TonB is a protein of Gram-negative bacteria, here from Pseudomonadota, that relays energy from the inner membrane to outer-membrane transporters. The site on it combined an exposed strand edge with a neighbouring helix, offering backbone hydrogen bonds, small hydrophobic side chains and several charges.

The target sequence, possibly just one domain: MQHAFHRALNVAAIAAAMALSQPVFAGNPIKRVDPVYPAEAARAGTTGYVEVEYSVGPDGKVTDVSVVDAKPGRVFVAAAVKAVKQWEFAPGESHGKVKLEFKL

The starting design, a 94-residue minibinder: GHLRVNFSDINLDLALALFDLGLAIKNGDDVKDIEKELEKIEKLSEEARKLRDKAKKIIEEIKKNGGKASEETKKKYQKLMKEFNEYQYREANQ

The two are predicted to dock like this:
């Protein structure tokens, strides 16, 4: 009985701590900059996507961008990151995720 | 995949090289061009230079293993990326 009780308390404490650390998700940006289509990709007819996660600071500016998926390779990564870094949101710390598609 | 690469204006060439390495590991692609990318990077801090050197060691392990990343090598890559992403986050938020 004591061992089961101690294990139950430890699990509940871990779960409660994780729940209290939930991020605030950003809404739509108030300033959205479109990525610049890379010239080599446009010339080659290459299409694809980049999926990014980003952080928004208290002033509504993007403070951090990470790439979590992209195709093909790194072809669109720089363009996507450069664009998202210029986005602006309502004030207040938050986080977001977006899939940027590159189509001709 | 478990790909996640932090991009900032700081260490952009290193971030791109590490992104290419992650895709090469995932897809089984050739790593020779990535080694050349790493060698060309200039103006790295001491901490960023250590991260680049760890990436070079991962590439050497892949080369010695017939161009394929072993499970141990994949774990080393994941550990490297955790260190790099934390470093990039600190640099971007100063």
């Amino acid at each position: 009985m004591q061992h089961a009780f101690h294990r139950a308390l430890n699990v509940a404490a871990i779960a409660a701590a994780m729940a209290l650390s939930q991020p605030v998700f950003a809404g739509n940006p108030i300033k959205r900059v479109d990525p610049v289509y890379p010239a080599e990709a446009a010339r080659a007819g290459t299409t694809g996507y980049v999926e990014v996660e980003y952080s928004v600071g208290p002033d509504g500016k993007v403070t951090d961008v990470s790439v979590v998926d992209a195709k093909p390779g790194r072809v669109f990564v720089a363009a996507a990151v450069k664009a998202v870094k210029q986005w602006e949101f309502a004030p207040g710390e938050s986080h977001g995720k977006v899939k940027l598609e590159f189509k001709l | 995949g478990h790909l996640r690469v932090n991009f900032s204006d700081i260490n952009l060439d290193l971030a791109l090289a590490l992104f290419d390495l992650g895709l090469a590991i995932k897809n089984g692609d050739d790593v020779k061009d990535i080694e050349k990318e790493l060698e060309k990077i200039e103006k790295l801090s001491e901490e960023a230079r250590k991260l680049r050197d760890k990436a070079k060691k991962i590439i050497e392990e892949i080369k010695k293993n017939g161009g394929k990343a072993s499970e141990e090598t994949k774990k080393k890559y994941q550990k490297l990326m955790k260190e790099f992403n934390e470093y990039q986050y600190r640099e971007a938020n100063q």

A loop near the binder's N-terminus ran along the target strand around Val65 and Val67, while the binder's first helix lay against the target around Arg74 and Val77. All complexes described here were modelled, so structures and outcomes alike are predictions, not measurements. Each candidate was built on the current lead, initially the starting design.

## Candidate 1: Phe19Tyr + Asn93Ser

The binder's Phe19, in the first helix, rested against target Val67, Ala70, Arg74 and Val77, while Asn93, in the fourth helix, only grazed target Thr63. The pair scored below the starting design.

The model could not place this candidate reliably. Tyrosine may have pushed a hydroxyl into a largely nonpolar patch, but the effects of the two replacements could not be separated.

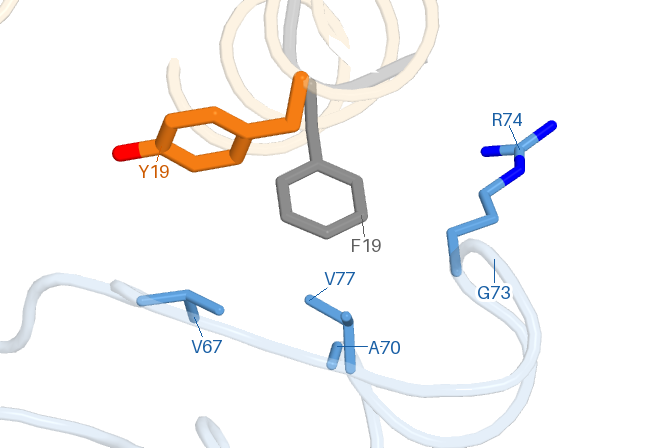
Phe19Tyr overlaid on the earlier pose near Val67, Ala70, Arg74 and Val77, with the old side chain gray, the new one orange and target residues blue. The close-ups each come from a single predicted structure, whose polar contacts are dashed; the text follows the consensus of the predictions, so the two can differ.

## Candidate 2: Leu3Val

Leu3, in the binder's N-terminal loop, lightly brushed target Val67 and Val68. With valine there, predicted binding was reduced.

No dependable binding arrangement emerged. Valine is a carbon shorter and may have filled the space less well, though such faint original contacts explained little.

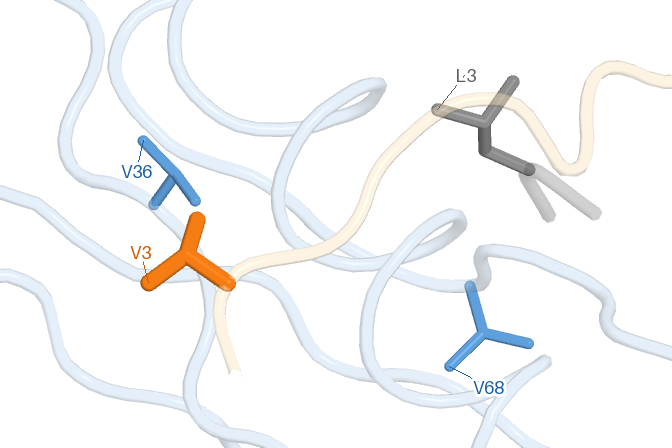
Leu3Val overlaid on the earlier pose, with target Val36 and Val68.

## Candidate 3: Leu12Phe + Gln88Asn

Neither Leu12, in the binder's first helix, nor Gln88, in its fourth, had a lasting contact with the target. This candidate was predicted to bind far more tightly and became the current lead, carrying both replacements forward.

Phe12 now lay against Ala78 on the target helix, Asn88 made no consistent contact, and the binder's Phe19 lost its packing against Arg74. Alanine's small side chain leaves room for a ring to settle on a helix surface, so added hydrophobic burial was a plausible explanation. However, neither replacement was tested alone.

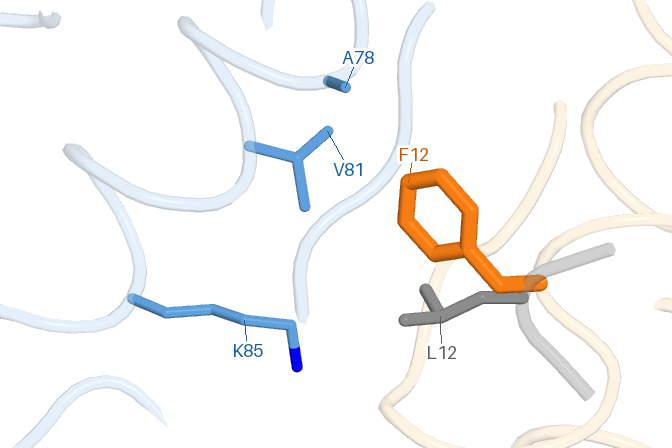
Leu12Phe with target Ala78, Val81 and Lys85.

## Candidate 4: Phe7Trp

The binder's Phe7 made a backbone hydrogen bond to target Val65, and its ring nestled among Val67, Val77 and Val81. Tryptophan scored far below the current lead.

The complex could not be modelled with confidence. The larger indole probably did not fit between the target's strand and helix without displacing the loop.

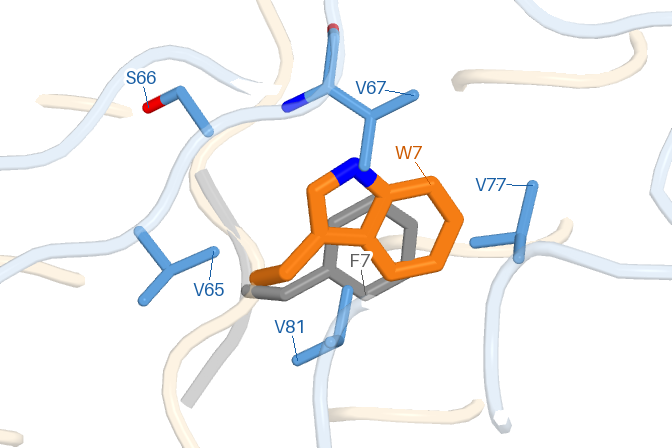
Phe7Trp overlaid on the earlier pose, among target Val65, Val67, Val77 and Val81.

## Candidate 5: Phe7Leu

Here the same binder ring, seated among target Val67, Val77 and Val81, gave way to a smaller aliphatic side chain. Predicted binding was greatly reduced.

Again the binder's placement was uncertain. Leucine is hydrophobic but lacks the volume and flat face of phenylalanine. Together with the tryptophan result, this suggested a pocket selective for size and shape.

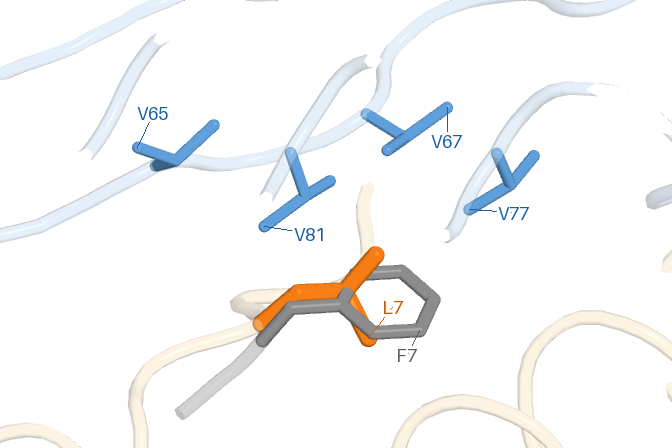
Phe7Leu with target Val65, Val67, Val77 and Val81.

## Candidate 6: Val5Lys

Val5, in the same binder loop, hydrogen-bonded backbone to backbone with target Val67. The lysine version was predicted to bind much more weakly.

It had no well-defined position on the target. Lysine can make the same backbone bond, so the cause presumably lay in the side chain. Valine favors the extended shape needed for strand pairing, and lysine both favors it less and brings a charge near a hydrophobic surface.

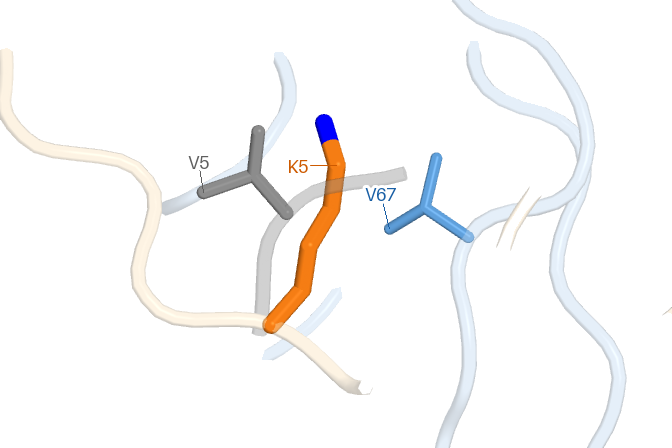
Val5Lys beside target Val67.

## Candidate 7: Leu3Met

In the current lead, the binder's Leu3 still made only glancing contact with target Val67 and Val68. Methionine at this position scored far below it.

Met3 skimmed the same residues, so the contacts did not account for the drop. A flexible, unbranched side chain may have steadied the loop less well.

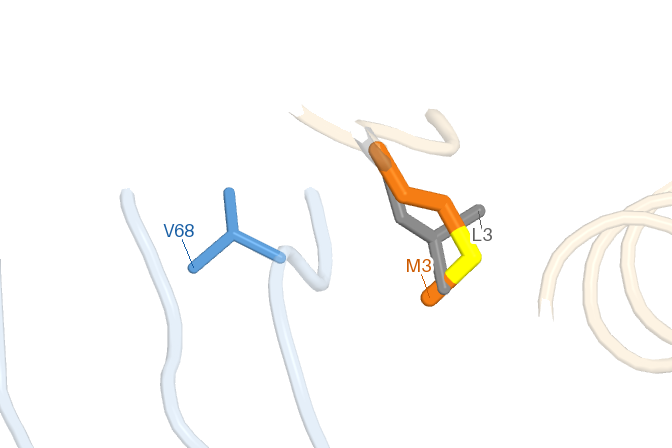
Leu3Met near target Val68, with the old binder overlaid on the new pose.

## Candidate 8: Leu3Ile

This replacement swapped the binder's Leu3, at the fringe of target Val67 and Val68, for its isomer. Predicted binding was essentially unchanged, and leucine stayed.

Ile3 kept the same light contacts. Since isoleucine was tolerated while valine and methionine scored lower, the position seemed to prefer a branched side chain of leucine's size.

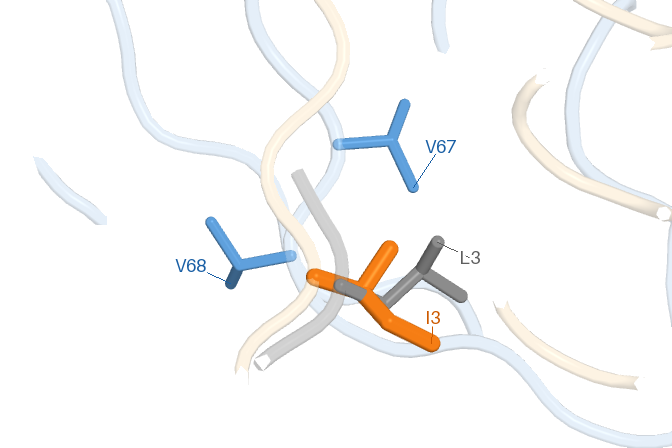
Leu3Ile beside target Val67 and Val68.

## Candidate 9: Asp20Ser

Asp20, in the binder's first helix, formed a salt bridge with target Arg74. With serine in its place, predicted binding was sharply reduced.

The model found no trustworthy arrangement for the complex. Serine is short and neutral, so losing the charge pair was the likely cause. The binder's Glu37, which had also paired with Arg74 in the starting design, apparently could not compensate.

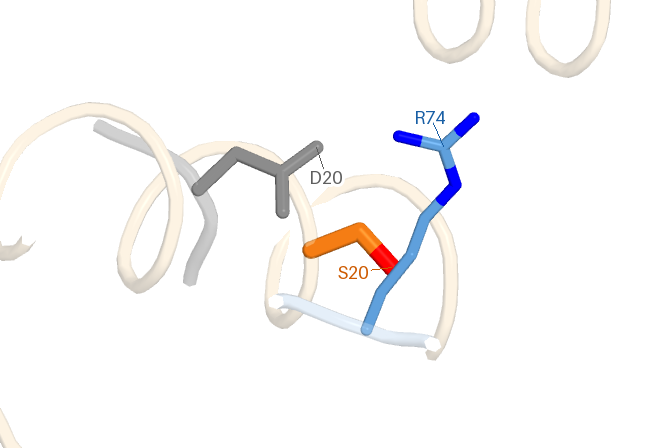
Asp20Ser with target Arg74.

## Candidate 10: Asp20Arg

This time the binder's Asp20, the salt-bridge partner of target Arg74, had its charge reversed. The candidate was predicted to bind far more weakly than the current lead.

Its docking was also unresolved. One arginine facing another could add repulsion, but neutral serine had fared badly too, so the missing negative charge was the simplest explanation for both.

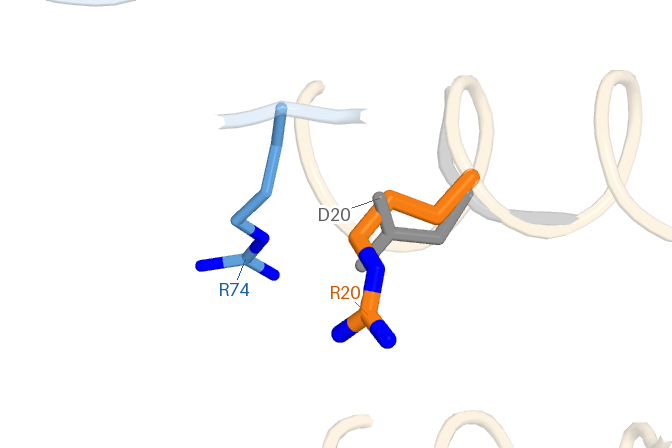
Asp20Arg overlaid on the earlier pose, beside target Arg74.

## Candidate 11: Asp9Pro

The binder's loop residue Asp9 had formed a salt bridge with target Lys85 in the starting design, but made only marginal contact with it in the current lead. Proline scored far below that lead.

No reliable complex was obtained. Losing so light a contact seemed insufficient as a reason. Proline also restricts the backbone and removes its amide hydrogen, which may have distorted the link between the strand-pairing segment and the first helix.

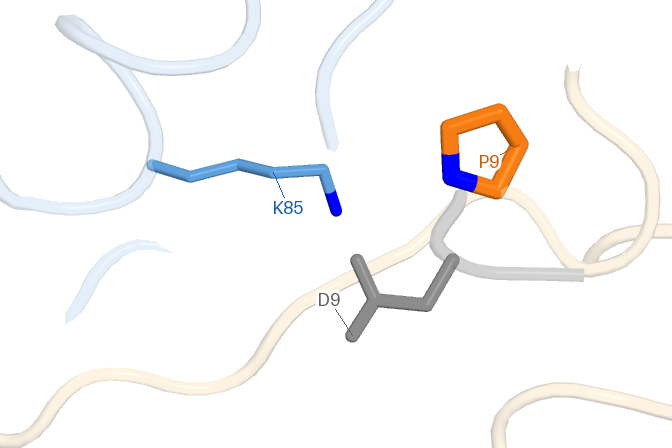
Asp9Pro overlaid on the earlier pose, near target Lys85.

## Candidate 12: Glu91Leu

Glu91, in the binder's fourth helix, had no persistent contact with the target. Replacing it with leucine left predicted binding greatly reduced.

The binder's position became uncertain, and interface contacts offered no explanation. Trading a charge for a hydrophobic group may have disturbed the binder's own structure.

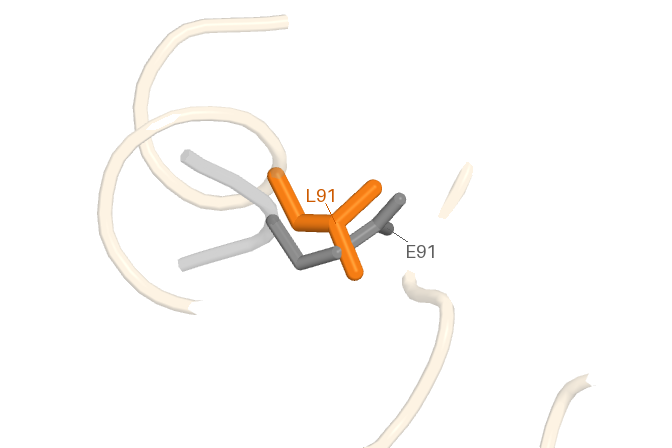
Glu91Leu overlaid on the earlier pose, with no target residue close enough to be drawn.

## Candidate 13: Tyr89Arg

Tyr89, also in the binder's fourth helix, leaned against target Asp64. With arginine, predicted binding was improved, and this candidate became the current lead.

Arg89 preserved the packing and added a salt bridge to Asp64, while the binder's Asn6 gained a hydrogen bond to the backbone of target Val65. A long, positive side chain probably complemented the carboxylate better than a neutral ring did, and may have helped seat the nearby loop.

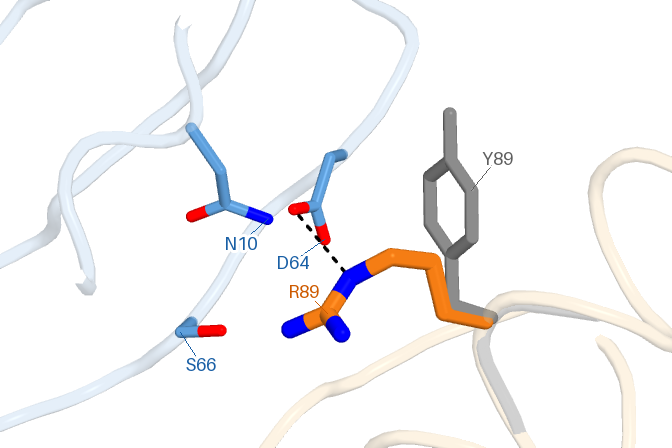
Tyr89Arg with target Asn10, Asp64 and Ser66, the old binder overlaid on the new pose.

## Candidate 14: Leu3Val

The binder's Leu3, still just brushing target Val67 and Val68, was changed to valine again, now with Phe12, Asn88 and Arg89 present. The candidate scored below the current lead.

This time the complex was well defined, and Val3 retained the faint contacts. They did not explain the loss, but seeing it in two backgrounds supported the inference that valine was too small here.

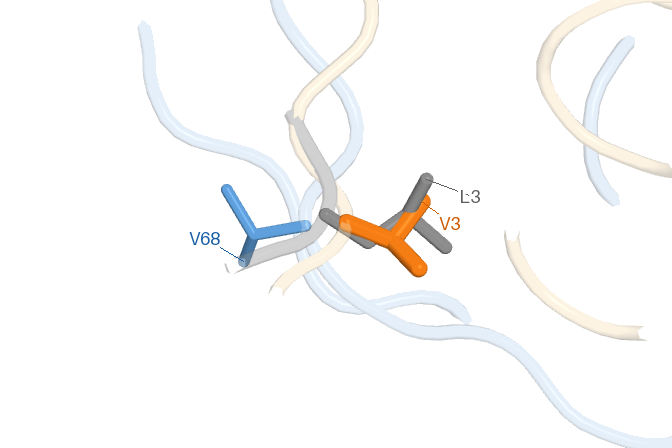
Leu3Val near target Val68.

## Candidate 15: Asn6His

Asn6, in the binder's loop, hydrogen-bonded to target Asp64 and to the backbone of Val65. Histidine left predicted binding about the same and was not carried forward.

His6 kept the bond to Asp64 but not the one to Val65, while the binder's Asp9 regained its salt bridge with Lys85. Histidine can donate a hydrogen bond as asparagine does, and the other shifts may have offset each other.

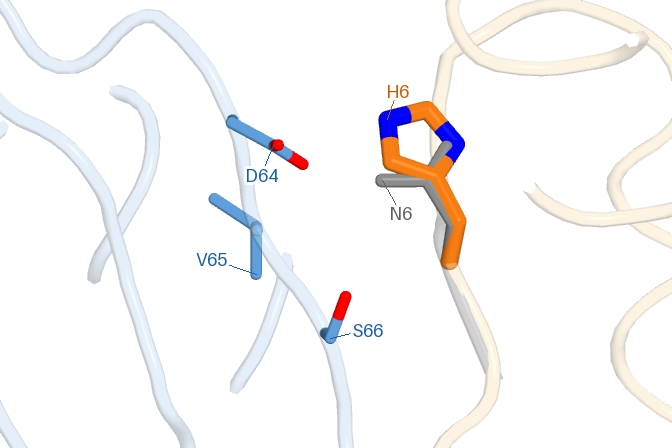
Asn6His with target Asp64, Val65 and Ser66.

## Candidate 16: Leu23Ala

Leu23, in the binder's first helix, covered Gly73 in a target loop. The alanine version was predicted to bind much more weakly.

Ala23 no longer held any contact with the target, although the binder's Phe19 now reached Gly73. Because glycine has no side chain, close packing there depends on the binder supplying the bulk, and a methyl group was probably too short.

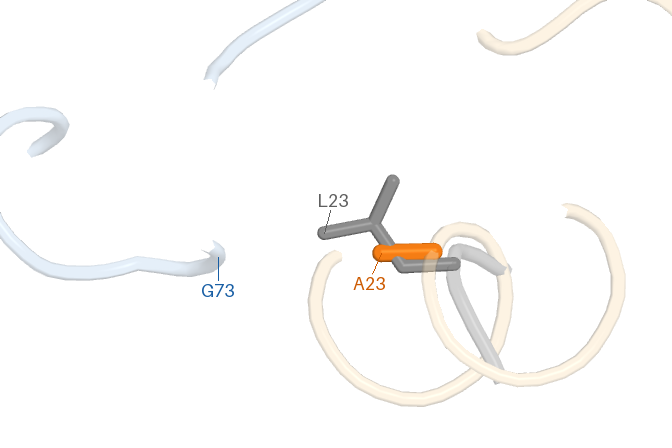
Leu23Ala with target Gly73.

## What the predictions favor for TonB

The best design overall was candidate 13, carrying Leu12Phe + Gln88Asn + Tyr89Arg. It scored far above the starting design, and its interface was modelled with confidence.

Its sequence: GHLRVNFSDINFDLALALFDLGLAIKNGDDVKDIEKELEKIEKLSEEARKLRDKAKKIIEEIKKNGGKASEETKKKYQKLMKEFNEYNRREANQ

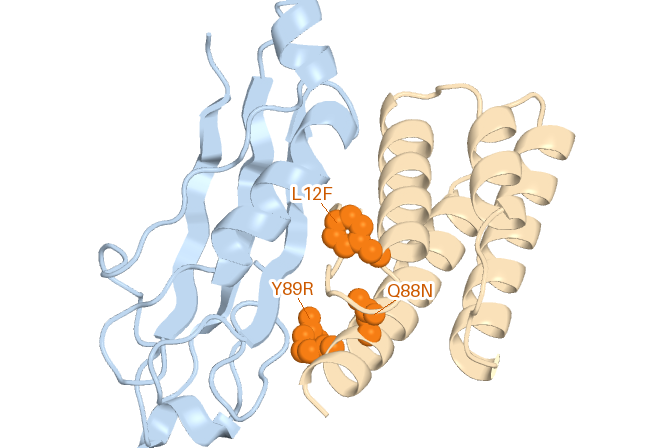
The final complex, with the target pale blue, the binder pale orange and side chains that differ from the start as orange spheres.

Along the target strand, the predictions favored an extended binder loop, with the backbones of Val5 and Phe7 paired to target Val67 and Val65. Position 7 needed phenylalanine to fill the valine-lined pocket, and position 3 suited leucine or isoleucine. At position 6, either asparagine or histidine could hydrogen-bond to target Asp64.

Beside the strand, the favored design presented a hydrophobic face. Its Phe12 covered target Ala78 and Val81, Leu16 met Arg74 and Val77, Phe19 spanned Val67, Ala70, Arg74 and Val77, and Leu23 reached Gly73. Of these, only Leu23 was probed by a lone replacement.

Complementary charges surrounded this core. The binder's Asp20 and Glu37 paired with target Arg74, Arg4 with Glu53, and Arg89 with Asp64, with the direct evidence coming from positions 20 and 89.

The predictions argued against resizing Phe7, shortening Leu23, giving up the acid at position 20, or placing valine or methionine at 3, lysine at 5, proline at 9 or leucine at 91. The results at positions 3, 9 and 91 also showed that a residue with little or no target contact was not necessarily free to change.